Substitutions in a minibinder against a pentapeptide repeat protein

Target, a pentapeptide repeat-containing protein from Eubacteriales, or possibly one domain of it: MKCFKNNDNKKVSEFFGKNFKKRDMSGLDLSMKLLIATNFDSCIFDGTVFLGADTRDTNFSNADLRDAVFLTQGQINSAKGNRNTKLPKYLDYPATWK

Starting binder, 82 residues: SERPSLLPEGAEEDLERGLPPLRIAEAKAEIERLRGSTDPADRRRLKAARYRLAFYSMLAGADKRKAEDIIEHFRRIDRARQ

Predicted complex (target, then binder):
């Protein structure tokens, strides 16, 4: 009970729907993490790895993603952001971002 | 002692020579050969092969200009990491 419940909740709830506004997330390995509906407004992601991360409805408004690693167009297209979001050069801004 | 490079060795040359599909096939074959092994060295090789698969898949899925930008992006991050 304790081990399964704690491990399951910790993995699923670590980022889901949570608010990390204005935090420095640099150097983290977010590979394969569920970042669904996570608020990363105004965060910095220098060297942060996004390989296989789920970014549906993740809020990247005002965030600095210029030095994020393994960030893909599919991930950005599934996320929220705005014109102040800074993207790596190889990524296009989604048309829905204002 | 030194921090390993994020950019796979020879990535720019591989792109110029049209080799990402070959590198993808090589990585897939390595993954299949090592799948299920409990040997710690094999598990490290397996993780490295999955990394190369992901990297070269990014290159192969991009047009030439974006693929060049991806390589420069990884190179720039490597330089910033010292």
């Amino acid at each position: 009970m304790k081990c399964f419940k704690n491990n399951d909740n910790k993995k699923v709830s670590e980022f889901f729907g949570k608010n990390f506004k204005k935090r420095d997330m640099s150097g983290l390995d977010l590979s394969m993490k569920l970042l669904i509906a996570t608020n990363f407004d105004s965060c910095i992601f220098d060297g942060t790895v996004f390989l296989g991360a789920d970014t549906r409805d993740t809020n990247f408004s005002n965030a600095d993603l210029r030095d994020a690693v393994f960030l893909t167009q599919g991930q950005i297209n599934s996320a929220k952001g705005n014109r102040n979001t800074k993207l790596p050069k190889y990524l296009d801004y989604p048309a829905t971002w204002k | 002692s030194e921090r390993p490079s994020l950019l796979p060795e020879g990535a720019e040359e591989d792109l110029e020579r049209g080799l990402p599909p070959l590198r993808i096939a090589e990585a897939k074959a390595e993954i299949e050969r090592l799948r299920g092994s409990t040997d710690p060295a094999d598990r490290r090789r397996l993780k490295a092969a999955r990394y190369r698969l992901a990297f070269y898949s990014m290159l192969a899925g991009a047009d030439k200009r974006k693929a060049e930008d991806i390589i420069e992006h990884f190179r720039r991050i490597d330089r910033a990491r010292q």

The site consists almost entirely of target loops, where V69, F70, P88 and Y90 offer nonpolar surface alongside the charged D67, K89 and D92. The binder meets it mainly with helices 3 and 4. Structures and outcomes alike are computed rather than measured, so every verdict on binding is a prediction. Each mutant is compared with its parent, the best design so far.

(1) The first mutant changes M to Y at position 58 in helix 3, where methionine rests against target F70 and Y90. With this substitution, predicted association deteriorates sharply. No reliable complex emerges, perhaps because a rigid ring cannot fit where a flexible chain does.

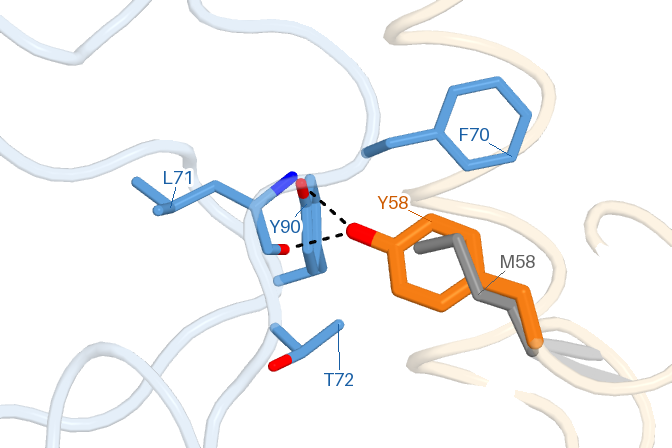
M to Y at position 58 near target F70 and Y90, with the old side chain gray, the new one orange and target residues blue. In every panel, a dashed line is a polar contact in that particular model; the description keeps to bonds found in a majority of the models.

(2) Y to I at position 51 accompanies I to F at position 70 in helix 4. The original residues touch target F70 and Y90, respectively. The net result is much poorer predicted binding. Both replacements keep those partners, and binder K47 gains a salt bridge to target D29, so the contacts do not explain the loss.

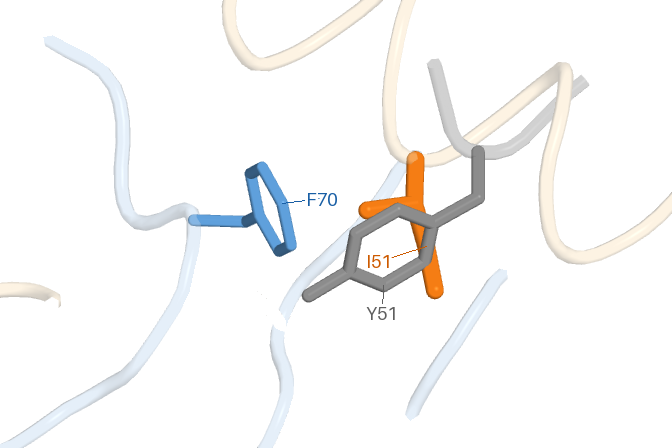
Y to I at position 51, beside target F70.

(3) H to Q at position 73 replaces a ring that lies against target D67, P88 and Y90 and hydrogen bonds to the A68 backbone. Of the two designs, the parent is predicted to bind far better. Glutamine bonds to the target backbone at R66 and A68 but loses the ring's packing, while binder K66 meets Y90. Hydrogen bonding alone appears insufficient here.

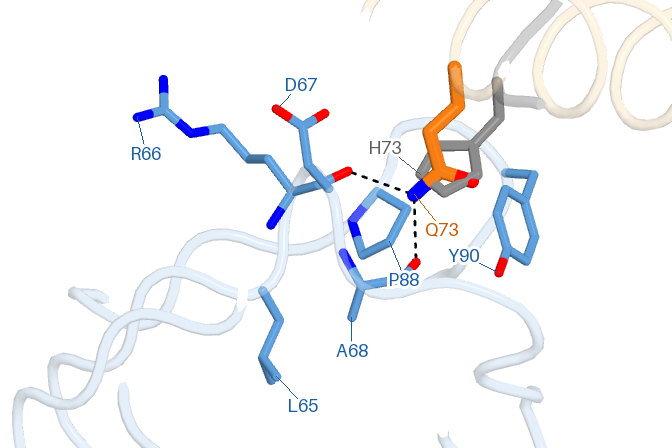
H to Q at position 73, among target R66, D67, A68, P88 and Y90.

(4) I to F at position 77 enlarges a side chain touching target D67 and V69. Predicted association seems to hold, and the parent is retained. The ring touches target G47 and V69, while binder L6 loses contact with V69. The gains and losses may offset each other.

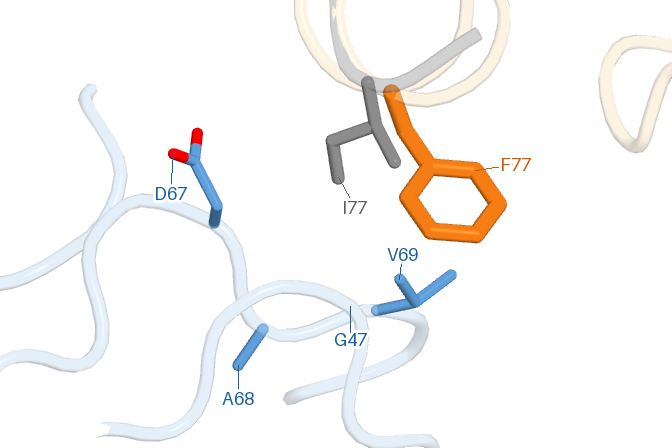
I to F at position 77, near target G47, D67 and V69.

(5) H to Y at position 73 alters the ring that meets target D67, A68, P88 and Y90. The outcome is far weaker predicted binding. The model cannot place this mutant with confidence, which suggests that the longer tyrosine does not fit the space histidine occupies.

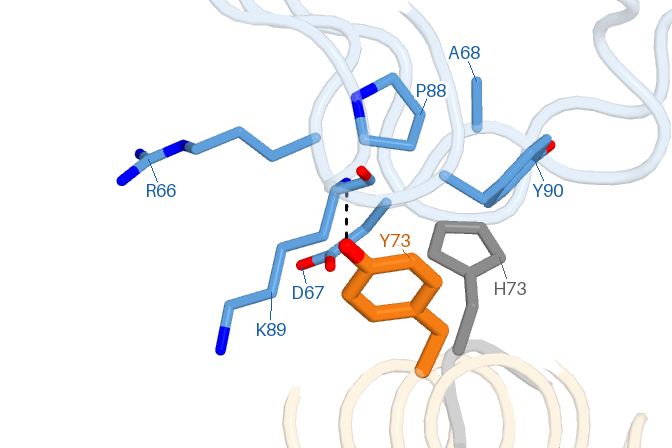
H to Y at position 73, near target D67, A68, P88 and Y90.

(6) H to L at position 73 exchanges the same ring, with its bond to target A68, for a branched hydrocarbon. Between parent and mutant, the prediction strongly favors the parent. The binding arrangement is again uncertain, plausibly because leucine offers neither a flat ring nor a hydrogen bond.

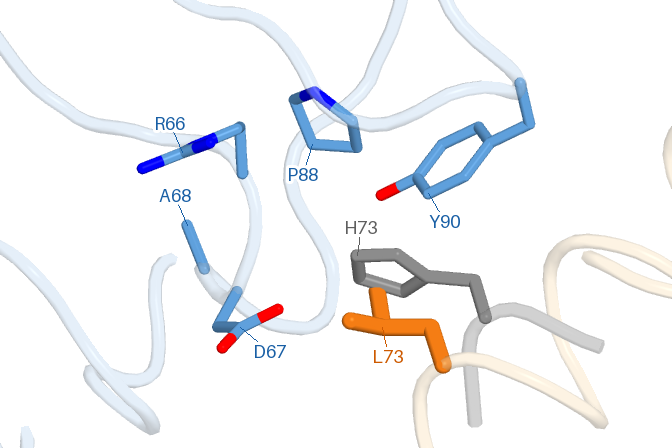
H to L at position 73, near target D67, A68, P88 and Y90.

(7) K to Y at position 66 is paired with I to L at position 70. The lysine forms a salt bridge with target D92, and the isoleucine touches Y90. With this pair, modeled association worsens greatly. Both new residues contact Y90, but the salt bridge is gone. Lost charge and altered branching could each contribute.

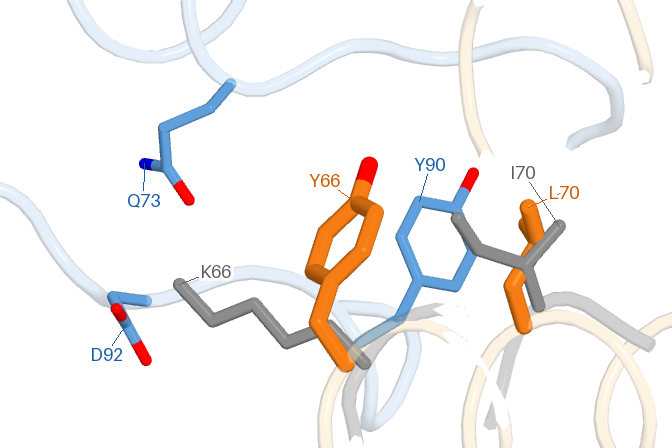
K to Y at position 66 and I to L at position 70, near target Y90 and D92.

(8) I to T at position 70 accompanies R to L at position 76. The isoleucine contacts target Y90, while the arginine pairs with D67 and hydrogen bonds to the target backbone at R66. The overall result is much poorer predicted binding, with no dependable model of the complex. Threonine offers less nonpolar surface and leucine no charge, but their effects cannot be separated.

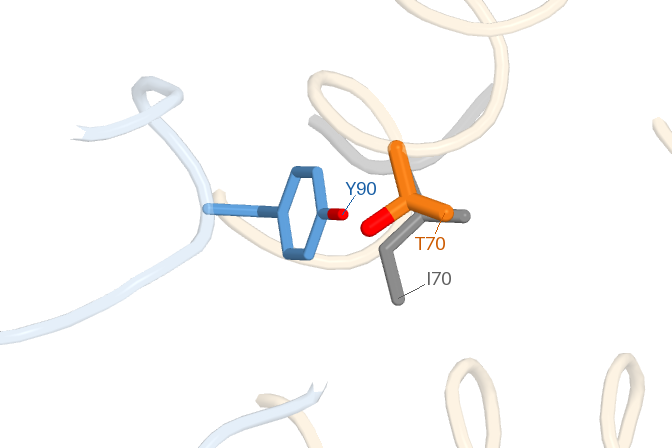
I to T at position 70, beside target Y90.

(9) R to Q at position 43 removes a positive charge from a helix 3 residue without steady target contact. Of the two designs, the mutant is the better predicted binder and becomes the parent. Glutamine makes no steady contact either, so any benefit is presumably indirect, perhaps through the binder's charge balance.

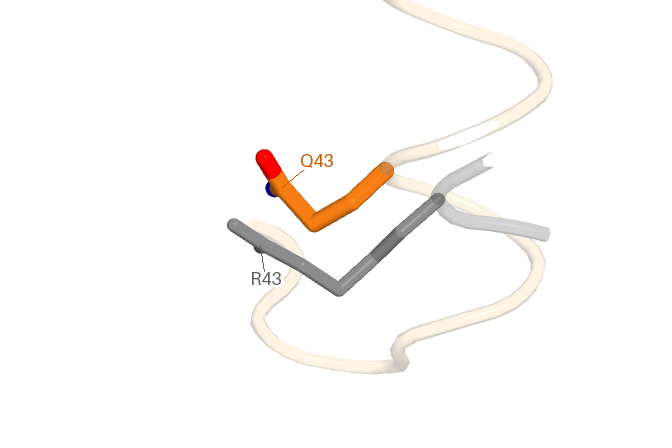
R to Q at position 43, with no target residue close enough to draw.

(10) Y to F at position 51 and H to W at position 73 alter the rings that meet target F70 and the D67, P88 and Y90 patch, respectively. With both, predicted association falls steeply, and the binder's placement is uncertain. Tryptophan's bulk would fit the earlier result with tyrosine, although the hydroxyl lost at position 51 may also matter.

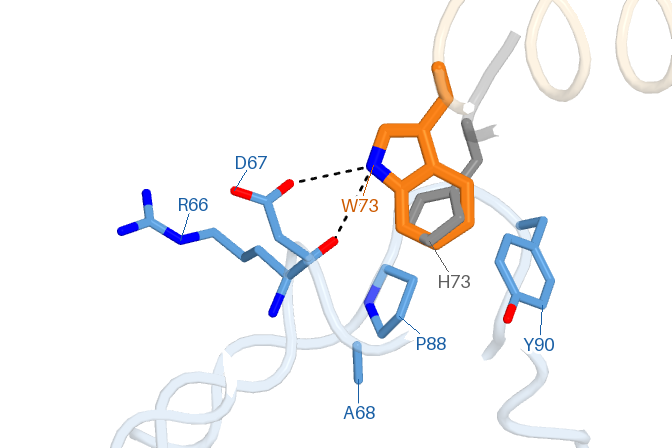
H to W at position 73, near target D67, P88 and Y90.

(11) H to L at position 73 recurs in the parent carrying Q43, where histidine still meets target D67, A68, P88 and Y90. The verdict is far poorer predicted binding. Here leucine touches D67 and Y90, and binder K66 also meets Y90, but the P88 contact and A68 hydrogen bond are lost. Nonpolar contact alone seems no more adequate than glutamine's hydrogen bonding.

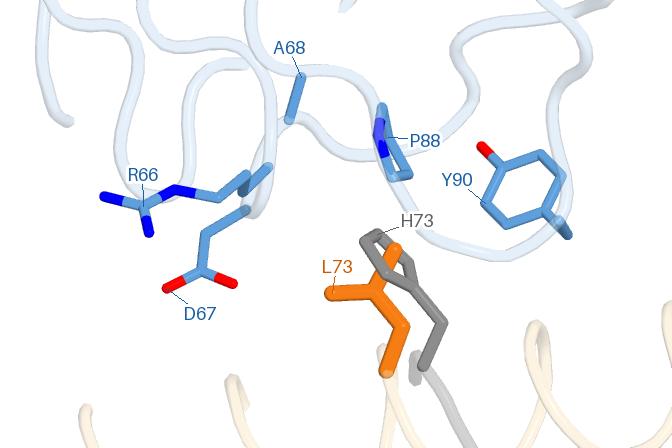
H to L at position 73 in the Q43 parent, near target D67, A68, P88 and Y90.

(12) K to H at position 66 replaces the salt bridge partner of target D92. Of the two designs, the parent is predicted to bind better. Histidine touches Y90 and hydrogen bonds to D92, but it is usually neutral, and these contacts apparently do not make up for the ion pair.

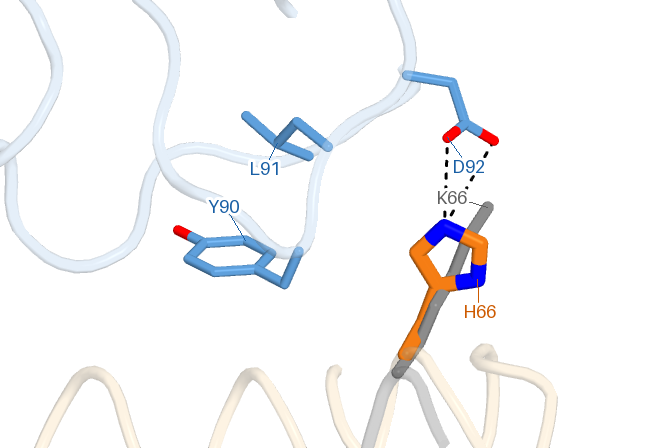
K to H at position 66, beside target Y90 and D92.

(13) L to V at position 53 and D to S at position 78 change residues with no steady hold on the target. With this pair, predicted association improves, and the mutant becomes the parent. Neither new residue makes steady contact, but binder K47 gains a salt bridge to target D29 and binder F55 draws back from target F70. A small shift in seating may be responsible, though the same bridge appears in the much weaker second mutant.

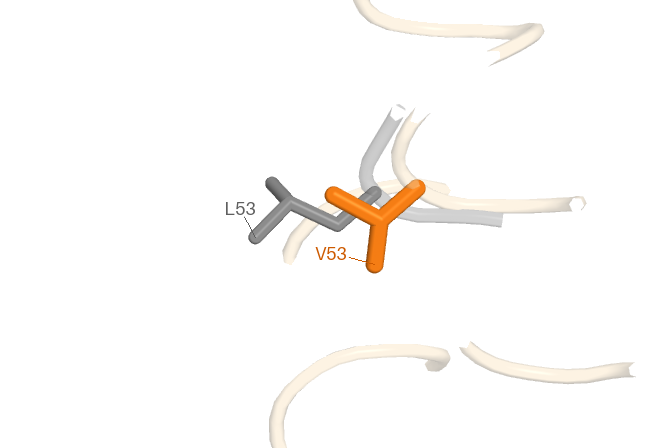
L to V at position 53, with no target residue close enough to draw.

(14) R to K at position 50, where arginine only grazes target L51, accompanies V to L at position 53, which still lacks steady contact. The net effect on predicted binding is negligible, and the parent stays. Lysine likewise grazes L51, while binder R65 comes near the like-charged target K89. Restoring leucine at no evident cost hints that S78 matters more than V53, but the second substitution prevents a clean test.

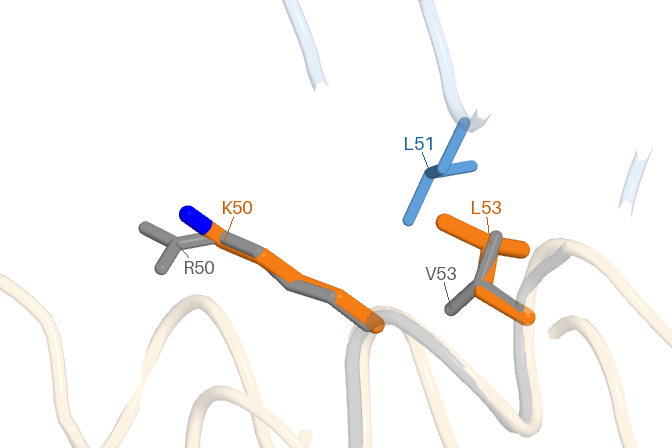
R to K at position 50 and V to L at position 53, with target L51.

(15) R to Q at position 50 and R to S at position 76 remove one arginine that skims target L51 and another that bonds to target R66 and D67. Neither design is clearly the better predicted binder, so the parent remains. Glutamine still skims L51, whereas serine has no steady partner. The polar contacts of R76 therefore seem dispensable, at least in this combination.

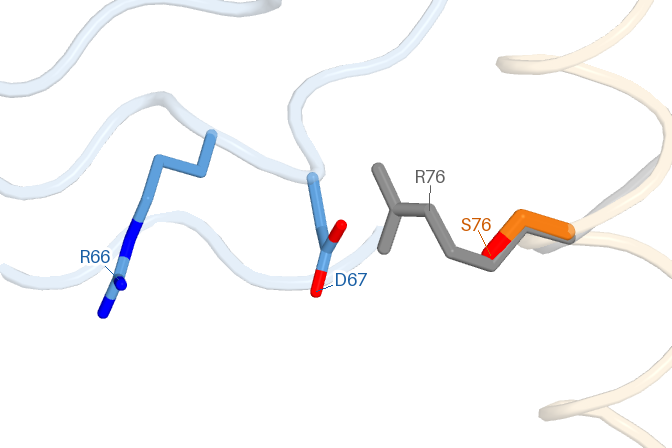
R to S at position 76, near target R66 and D67.

(16) H to L at position 73 is combined with I to P at position 77. The histidine meets target D67, A68, P88 and Y90, and the isoleucine touches D67 and V69. With these substitutions, modeled association deteriorates greatly. Leucine touches D67, V69 and Y90, while proline makes no steady contact. Binder F55 and K66 gain packing, but binder K47, Y51 and R76 lose their links to target D29, L51 and R66, respectively. Leucine is already costly alone, and proline may also distort helix 4.

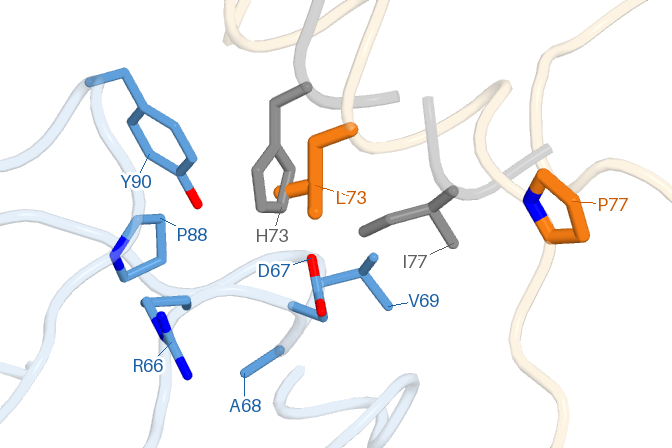
H to L at position 73 and I to P at position 77, near target D67, V69, P88 and Y90.

(17) Y to M at position 51 accompanies F to I at position 55. The tyrosine now spans target L51 and F70, while the phenylalanine only brushes F70. The result is much weaker predicted binding. Both replacements touch F70, but binder positions 51 and 54 lose target L51, and binder L6 loses V69. The tyrosine ring may help seat helix 3, although it is never replaced alone.

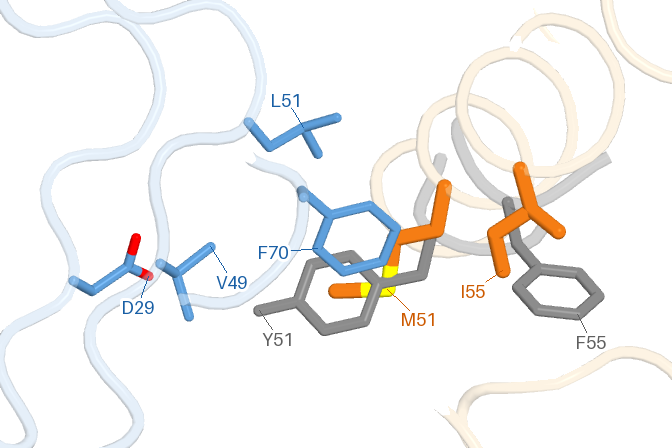
Y to M at position 51 and F to I at position 55, near target L51 and F70.

(18) K to W at position 66 and I to F at position 70 place large rings where the parent meets target D92 and Y90. Of the two designs, the parent is by far the better predicted binder. No trustworthy arrangement is found for the mutant, possibly because of both crowding and the missing charge.

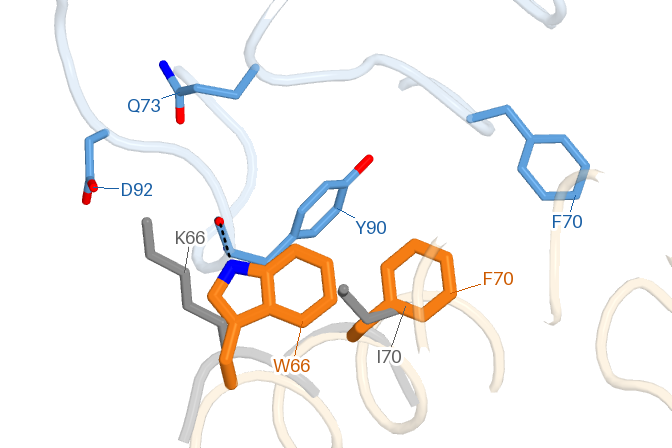
K to W at position 66 and I to F at position 70, near target Y90 and D92.

(19) R to K at position 76 shortens the side chain that pairs with target D67 and bonds to the R66 backbone. Predicted association is essentially unchanged, and the parent is kept. Lysine preserves the salt bridge without the backbone bond, consistent with the tolerance seen for serine.

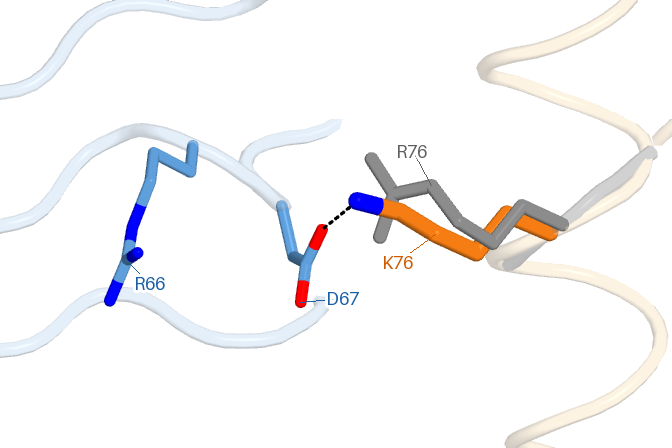
R to K at position 76, near target R66 and D67.

The best design is the thirteenth mutant, which carries R to Q at position 43, L to V at position 53 and D to S at position 78. Its interface is modeled with confidence, and it is predicted to bind far better than the start, although none of these residues steadily touches the target.

Final binder: SERPSLLPEGAEEDLERGLPPLRIAEAKAEIERLRGSTDPADQRRLKAARYRVAFYSMLAGADKRKAEDIIEHFRRISRARQ

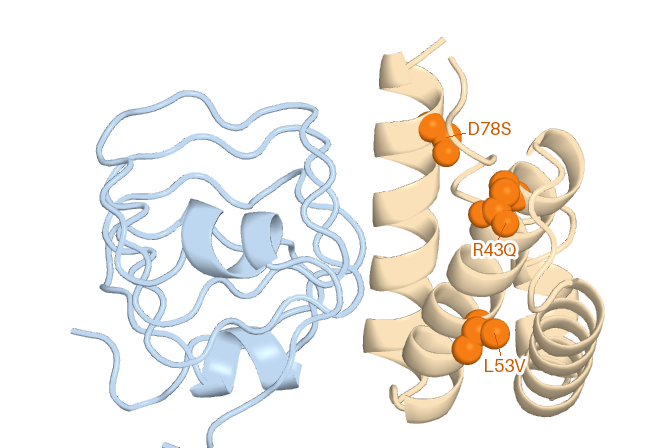
The final complex, with the target pale blue, the binder pale orange and side chains that differ from the start as orange spheres.

Against this target, the predictions favor histidine at binder position 73, whose compact ring both packs against target D67, P88 and Y90 and bonds to the A68 backbone. They also favor flexible methionine at position 58, against target F70 and Y90, and positively charged lysine at position 66, opposite D92. Binder Y51 and I70 appear worth keeping, though the evidence comes only from paired substitutions. Binder A54 and F74 add nonpolar contact at target F70, and binder K47 and D69 pair with target D29 and K89, but none of these is varied. Position 77 accepts isoleucine or phenylalanine, and positions 50 and 76 tolerate other polar residues. The predictions disfavor replacing H73, removing the charge at position 66 and adding bulky rings around target Y90. The predicted gains come instead from outside the contact surface, with these central residues left intact.